# Substitutions in a nanobody modelled against a Rap1a immunity protein domain

A surface that runs from a helix into a loop poses a mixed chemical problem: a binder must cover nonpolar side chains while finding hydrogen-bond partners for any amides, hydroxyls and backbone groups it buries. Such a site was examined on a Rap1a immunity protein domain-containing protein from Pseudomonadota, with a nanobody as the binder. All structures and binding effects were computed, and would need confirming by experiment.

Target sequence: MKLFLAFILAALIFSNNAYSQRAGIAGGAGANSCSDYLTHRQVQEHQQLELAYVSWIMGFLTGYNMMSSLPQLNSIPEYSAVISYLDRFCRDNSLLTVSDATTCMIGDLGGYRPAKCKLN

Starting nanobody: EVQLVESGGGLVQPGGSLRLSCVGSGRTVFSYGAGWYRQAPGQEPEFLARINALGRTGYADSVKGRFTISRDLAKSTVYLQMDYLKPEDTAVYYCNAFILEELKVAWGQGTQVTVSS

The two are predicted to dock like this:
Amino acid sequence: MKLFLAFILAALIFSNNAYSQRAGIAGGAGANSCSDYLTHRQVQEHQQLELAYVSWIMGFLTGYNMMSSLPQLNSIPEYSAVISYLDRFCRDNSLLTVSDATTCMIGDLGGYRPAKCKLN
Amino acid sequence: EVQLVESGGGLVQPGGSLRLSCVGSGRTVFSYGAGWYRQAPGQEPEFLARINALGRTGYADSVKGRFTISRDLAKSTVYLQMDYLKPEDTAVYYCNAFILEELKVAWGQGTQVTVSS
């Protein structure tokens, strides 16, 4: 009787441990969806939210140029260029994330272009 | 102002070798990454090789196994060793460096490499 309960508890623990983790984690503003980004563009406090997105992206692009062994960006874009790119990308890709947009931005700025960032 | 100067280009036979050098102004010029590109007349610039801030290297498939990038930070110099040269390697070769303080890449003026018999 007591030995049977121990086997049941062990089976329950193994089932819980088999639960998969979330796919991929991007930190900060890069984790936000394109639909969230577009919503944040329209709120009253949009300038503060935009700064969070732009700062995250500029930091990511700078890190790419320092640490990648792949083709590099010729320059890190300014605030307005980043916002214009996000607006265009996110209008067409509302289910993707800001990190997805940044990955494709690298290819458009002369860096490595993943297959997912082709125009098709 | 950052300045990069390439040297070591010239005329070489097919199958031959050349070593290009890129000397930069200042001790930290290549600390955040450097690369080599080439451009033939009427063509887009082609990425060849990069060495990143940690000294890790990457190569285009067209030159992998034949070209080797290296750097000497103490001499403010980046090198491109080019072996088994082919007529298709004829181009102007440019080095570059990522300048962290300016958030942009600095380019050299280029050096001509001609591979012909």

Residues were numbered sequentially along each chain, without an antibody numbering scheme. At each step, a script made substitutions in the reference, meaning the best design up to that point.

## 1. p.Leu103Gly

Leu103, in the binder's CDR3, packed against target Ile76 and shared backbone hydrogen bonding with it. In the prediction, p.Leu103Gly rendered the binder less sticky toward the target. No reliable pose emerged. Glycine probably sacrificed the nonpolar contact and loosened the paired backbone.

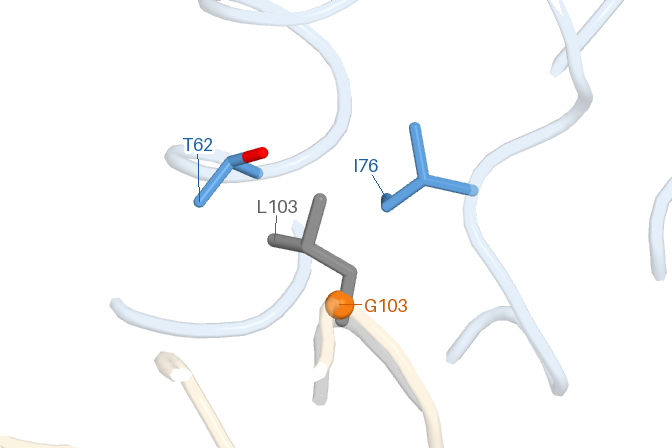
Close-up of p.Leu103Gly with target Thr62 and Ile76, showing the old residue in gray, the new in orange and the target's in blue. Only one of the repeated predictions is pictured each time, with dashes for its possible hydrogen bonds; the text goes by what most predictions agree on, which may be fewer bonds.

## 2. p.Gly58Leu

Binder Gly58, in CDR2, only grazed target Ser69. For the p.Gly58Leu variant, binding was expected to be weaker than the reference's. The complex could not be modelled confidently, perhaps because there was little room for a side chain here.

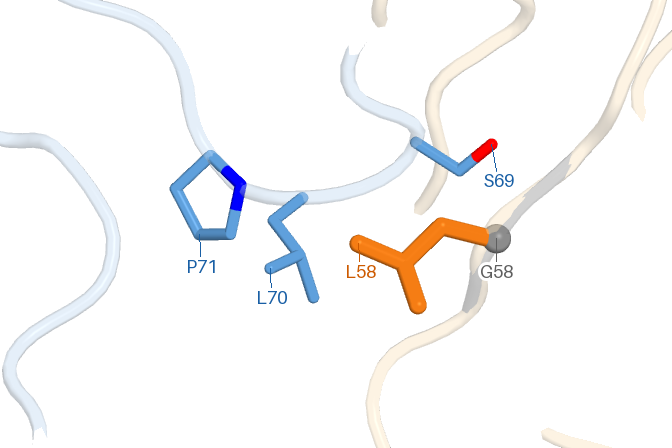
p.Gly58Leu, laid onto the reference pose, with target Ser69, Leu70 and Pro71.

## 3. p.Leu103Phe

This substitution put an aromatic ring in place of the binder leucine lying against target Ile76. It was predicted to disfavor binding. The binder's placement became uncertain, suggesting that a flat, bulkier side chain fitted less well than leucine.

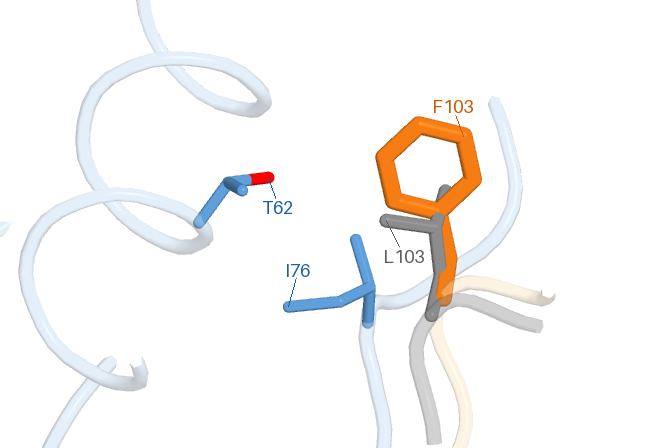
p.Leu103Phe with target Thr62 and Ile76.

## 4. p.Gly58Asn

Binder Gly58, at the edge of target Ser69, next received a polar side chain. The computed affinity of p.Gly58Asn came out behind the reference's. No dependable pose was found. Since leucine had fared similarly, limited space or a need for glycine's backbone freedom seemed likelier than a problem of polarity.

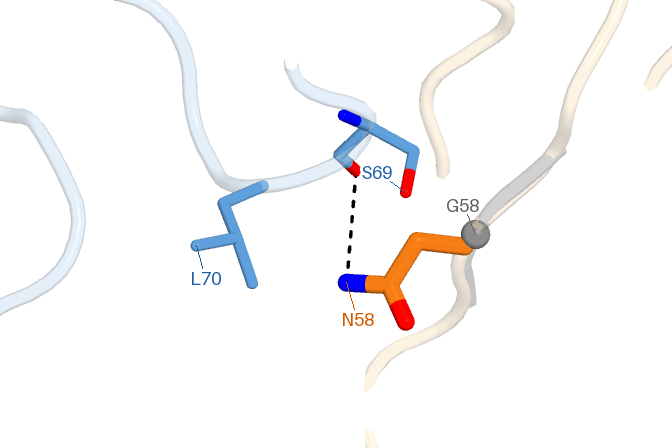
p.Gly58Asn with target Ser69 and Leu70.

## 5. p.Phe98Asp

Phe98, in the binder's CDR3, rested on Thr62, Asn65 and Met66 of the target helix. Once p.Phe98Asp was made, the modelled interaction was undermined. The binding mode was unresolved. Aspartate would cover less of the helix and place a charge, costly to bury, beside methionine.

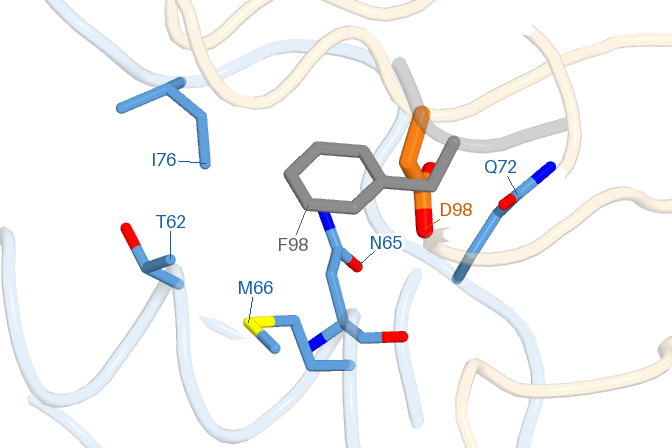
p.Phe98Asp with target Thr62, Asn65, Met66, Gln72 and Ile76.

## 6. p.Thr57Asn, p.Asn96Tyr and p.Phe98Leu

Binder Thr57 (CDR2) and Asn96 (CDR3) brushed target Ser69 and Gln72, respectively, while binder Phe98 covered the helix. Together, the substitutions made the binder less sticky in the prediction. No trustworthy pose resulted. Loss of the Phe98 ring may have contributed, but the effects could not be separated.

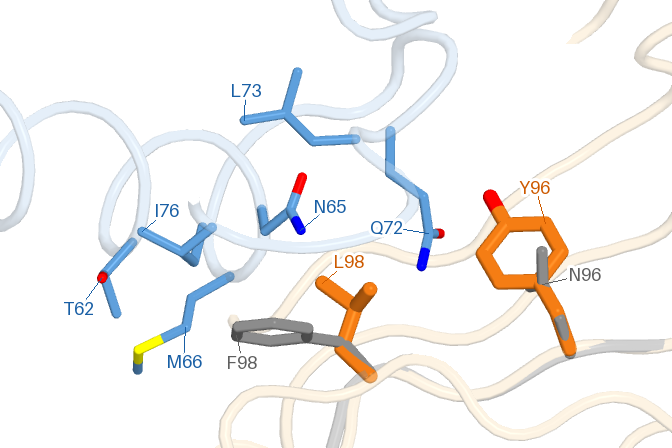
p.Phe98Leu and p.Asn96Tyr, laid onto the reference pose, with target residues including Thr62, Met66 and Gln72.

## 7. p.Val105Leu

Val105, in the binder's CDR3, packed against target Gln72 and Asn74 and hydrogen-bonded to the latter, backbone to backbone. For p.Val105Leu, binding was expected to be much stronger, and this variant became the reference.

Leu105 kept those contacts and also reached target Leu73. Elsewhere, binder Arg56 gained a backbone hydrogen bond with target Ser69, and binder Leu100 drew away from target Met66. Leucine's longer reach probably filled nonpolar space along the loop without disturbing the backbone pairing.

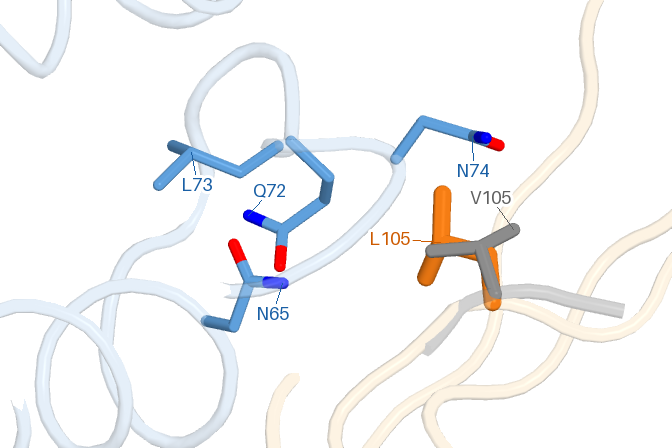
p.Val105Leu with target Asn65, Gln72, Leu73 and Asn74.

## 8. p.Asn96Tyr

In the new reference, binder Asn96 had no persistent contact with the target. Made alone, p.Asn96Tyr was predicted to disfavor binding strongly. The pose was poorly defined. The ring may have been crowded near target Gln72, which binder Arg50 and Leu105 already contacted.

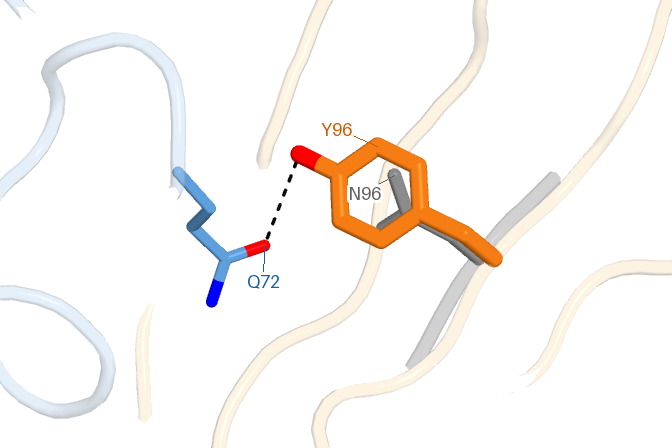
p.Asn96Tyr with target Gln72.

## 9. p.Lys104Ser

Lys104, in the binder's CDR3, lay against target Ser75. The predicted affinity of p.Lys104Ser fell far behind the reference's. No convincing complex was obtained. Serine presumably could not replace the packing supplied by lysine's long chain, although loss of the charge might also have mattered.

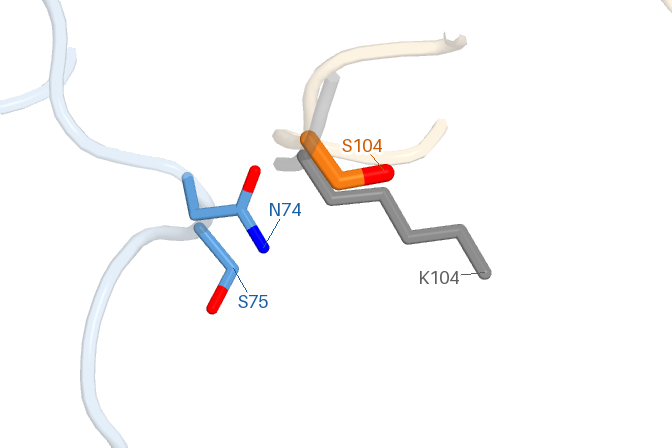
p.Lys104Ser with target Asn74 and Ser75.

## 10. p.Arg56His, p.Phe98Gln and p.Leu100Tyr

Binder Arg56 (CDR2) had its backbone hydrogen bond with target Ser69. Binder Phe98 contacted target Thr62, Asn65, Met66 and Ile76, while binder Leu100 (CDR3) skimmed the helix. Once all three were replaced, the modelled interaction was severely undermined. The pose was again uncertain. This was consistent with a need for Phe98, though no substitution was isolated.

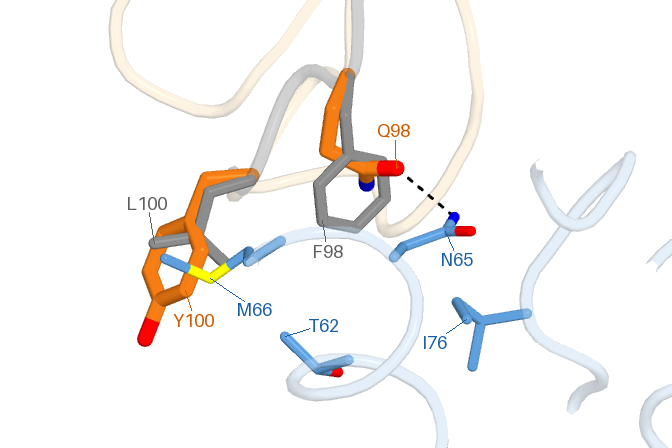
p.Phe98Gln and p.Leu100Tyr with target Thr62, Asn65, Met66 and Ile76.

## 11. p.Arg50Asn, p.Thr57Ser and p.Glu101Arg

Arg50, in the binder's CDR2, hydrogen-bonded to target Gln72 and the Asn65 backbone, and packed against target Ser69 and Gln72. Binder Thr57 grazed target Ser69, and binder Glu101 (CDR3) had no lasting contact. The combination rendered the binder stickier in the prediction and became the reference.

Asn50 hydrogen-bonded to the target Ser68 backbone and packed against Ser69, while binder Asn96 took up hydrogen bonding with target Gln72. Ser57 and Arg101 remained peripheral. A compact amide may have suited the loop better than arginine, but the gain could be assigned only to the set.

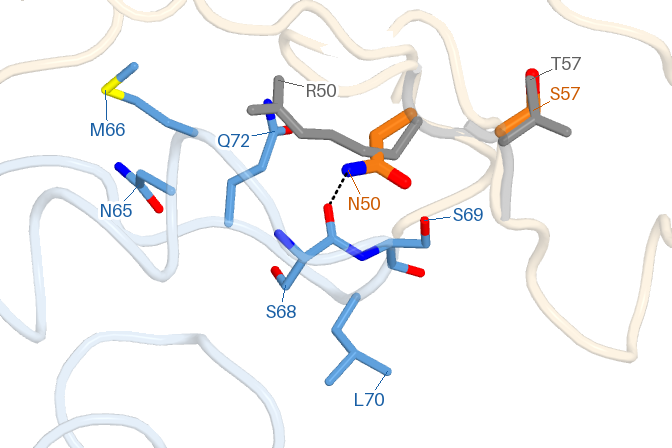
p.Arg50Asn and p.Thr57Ser with target residues including Asn65, Ser68, Ser69 and Gln72.

## 12. p.Ser57Ile

Binder Ser57 made only glancing contact with target Ser69. The p.Ser57Ile variant was expected to bind more weakly than the reference. Ile57 touched the target just as lightly, so the contacts did not explain the decline.

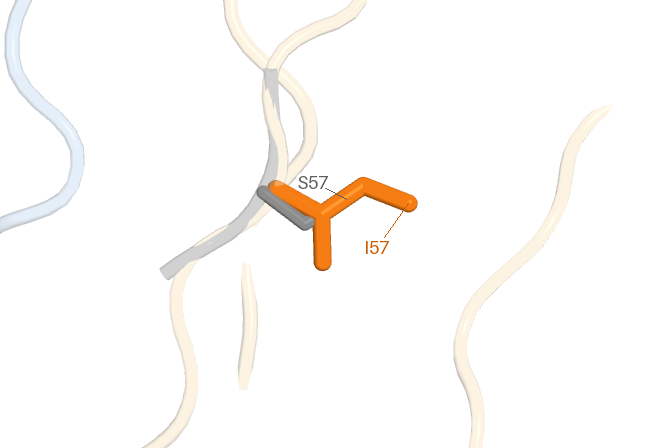
p.Ser57Ile, with no target residue near enough to be drawn.

## 13. p.Leu103Phe

Binder Leu103, still packed and backbone-paired with target Ile76, was replaced by phenylalanine in the current reference. The substitution strongly disfavored predicted binding. Phe103 contacted target Thr62 and Ile76, but the backbone hydrogen bonding was lost, as was binder Lys104's packing against target Ser75. Accommodating the ring apparently pulled this stretch of CDR3 away from the target loop.

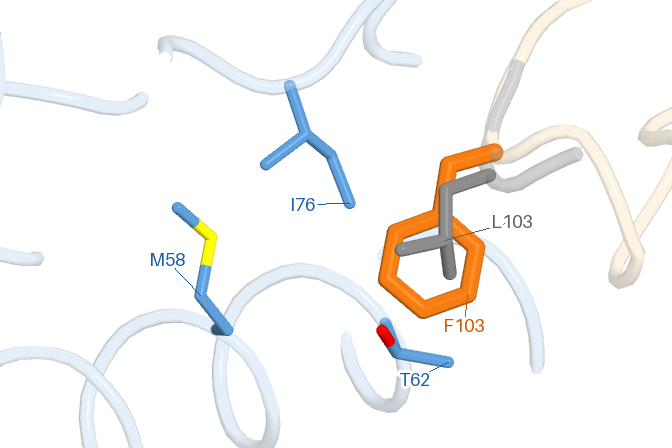
p.Leu103Phe with target Met58, Thr62 and Ile76.

## 14. p.Leu54Asp

Leu54, in the binder's CDR2, packed against target Met67. The computed affinity of p.Leu54Asp came out far behind the reference's. The binder could not be placed reliably. A carboxylate was probably a poor partner for the nonpolar methionine side chain.

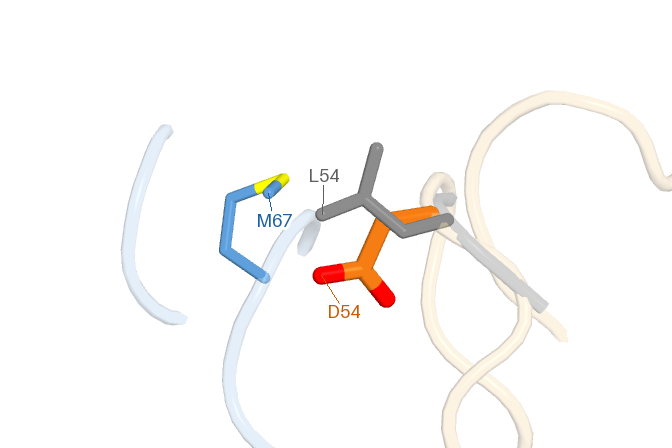
p.Leu54Asp, laid onto the reference pose, with target Met67.

## 15. p.Asn50Arg, p.Ser57Ile and p.Leu105Val

Binder Asn50 engaged target Ser68 and Ser69, binder Ser57 grazed Ser69, and binder Leu105 lay along target Gln72 to Asn74. Once these substitutions were made, two of them reversions, the predicted interaction was greatly weakened.

Arg50 hydrogen-bonded to the backbone of target Asn65 and Ser68 and packed against Gln72 instead of Ser69. Ile57 remained marginal, and Val105 no longer reached target Leu73. The result agreed with steps 7 and 12, so arginine's share was unclear.

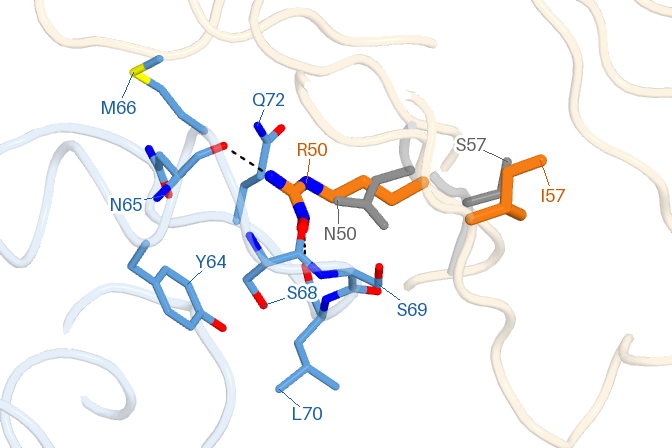
p.Asn50Arg and p.Ser57Ile with target residues including Asn65, Ser68, Ser69 and Gln72.

## 16. p.Asn52Leu

Asn52, in the binder's CDR2, packed against target Met67 and hydrogen-bonded to its backbone. In the prediction, p.Asn52Leu left the binder far less sticky. No well-supported pose emerged. Leucine is similar in size but has no hydrogen-bonding side chain, and probably left that target backbone group unpartnered.

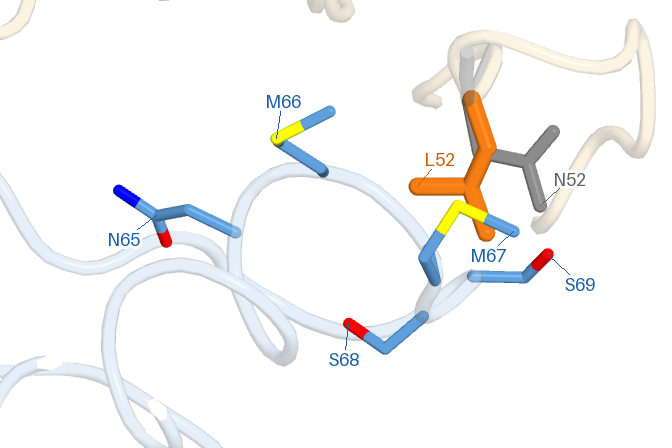
p.Asn52Leu, laid onto the reference pose, with target Asn65 through Ser69.

## 17. p.Asn96Tyr

Binder Asn96 now hydrogen-bonded to target Gln72. For p.Asn96Tyr in this setting, binding was expected to be stronger, and the variant became the reference.

Tyr96 packed against target Gln72, while target Ser69 gained packing from binder framework residue Phe47 and a hydrogen bond from binder Asn50. In steps 6 and 8, this tyrosine had shared the site with Arg50. Shortening that residue plausibly made room for the ring, although binder positions 57 and 101 had changed too.

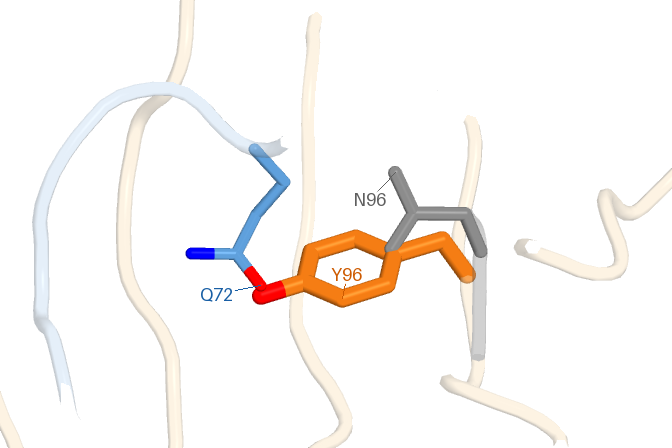
p.Asn96Tyr with target Gln72.

## 18. p.Ala53Gly, p.Leu54Ile and p.Ser57Gly

In the binder's CDR2, Ala53 packed and backbone-paired with target Met66, Leu54 rested on target Met67, and Ser57 brushed target Ser69. Together, the substitutions were predicted to disfavor binding strongly.

Gly53 kept the backbone pairing but lost the packing, while Ile54 and Gly57 retained their predecessors' contacts. Binder Tyr96 gained a hydrogen bond to target Gln72, but binder Tyr37 lost its bond to that residue's backbone, and the new Ser69 contacts of step 17 disappeared. The glycines may have loosened CDR2, though no single cause was established.

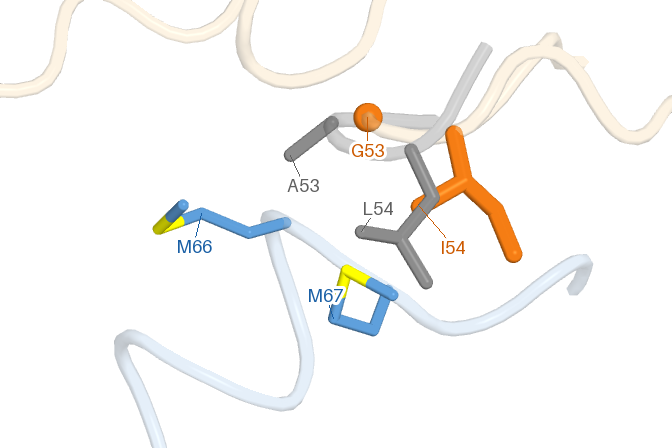
p.Ala53Gly and p.Leu54Ile with target Met66 and Met67.

## What the predictions favored at this site

The best design came from step 17 and carried p.Arg50Asn, p.Thr57Ser, p.Asn96Tyr, p.Glu101Arg and p.Val105Leu. It had a confidently modelled interface and was predicted to bind far better than the starting nanobody.

Final sequence: EVQLVESGGGLVQPGGSLRLSCVGSGRTVFSYGAGWYRQAPGQEPEFLANINALGRSGYADSVKGRFTISRDLAKSTVYLQMDYLKPEDTAVYYCYAFILRELKLAWGQGTQVTVSS

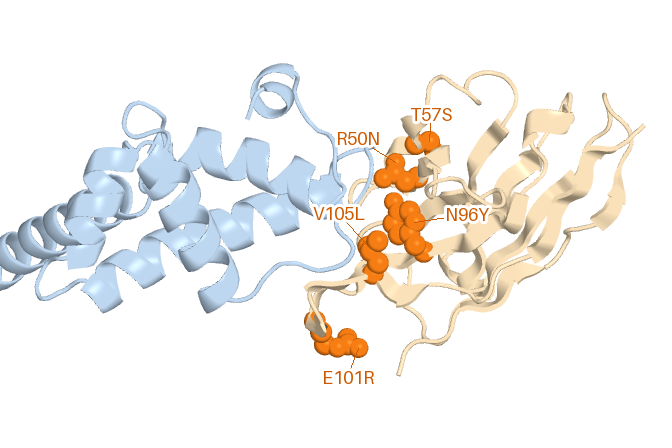
The final complex, with the target in pale blue, the binder in pale orange and side chains differing from the start as orange spheres.

At the target helix, the predictions favored nonpolar cover for Met66 and Met67, supplied by binder Tyr32, Ala53, Leu54 and Phe98, with the amide of binder Asn52 meeting the Met67 backbone. Along the target loop, they favored binder leucines at 103 and 105, which combined packing with backbone pairing to target Ile76 and Asn74, and the long Lys104 between them. Around target Ser69 and Gln72, the preferred arrangement was a compact Asn50 together with an aromatic Tyr96, supported by binder framework residues Tyr37, Phe47 and Trp107.

In the binder, the predictions argued against aspartate at 54 or 98, leucine at 52, serine at 104, isoleucine at 57, replacing Gly58, and either glycine or phenylalanine at 103. Tyrosine at 96 was favored only in a background where Arg50 had been shortened.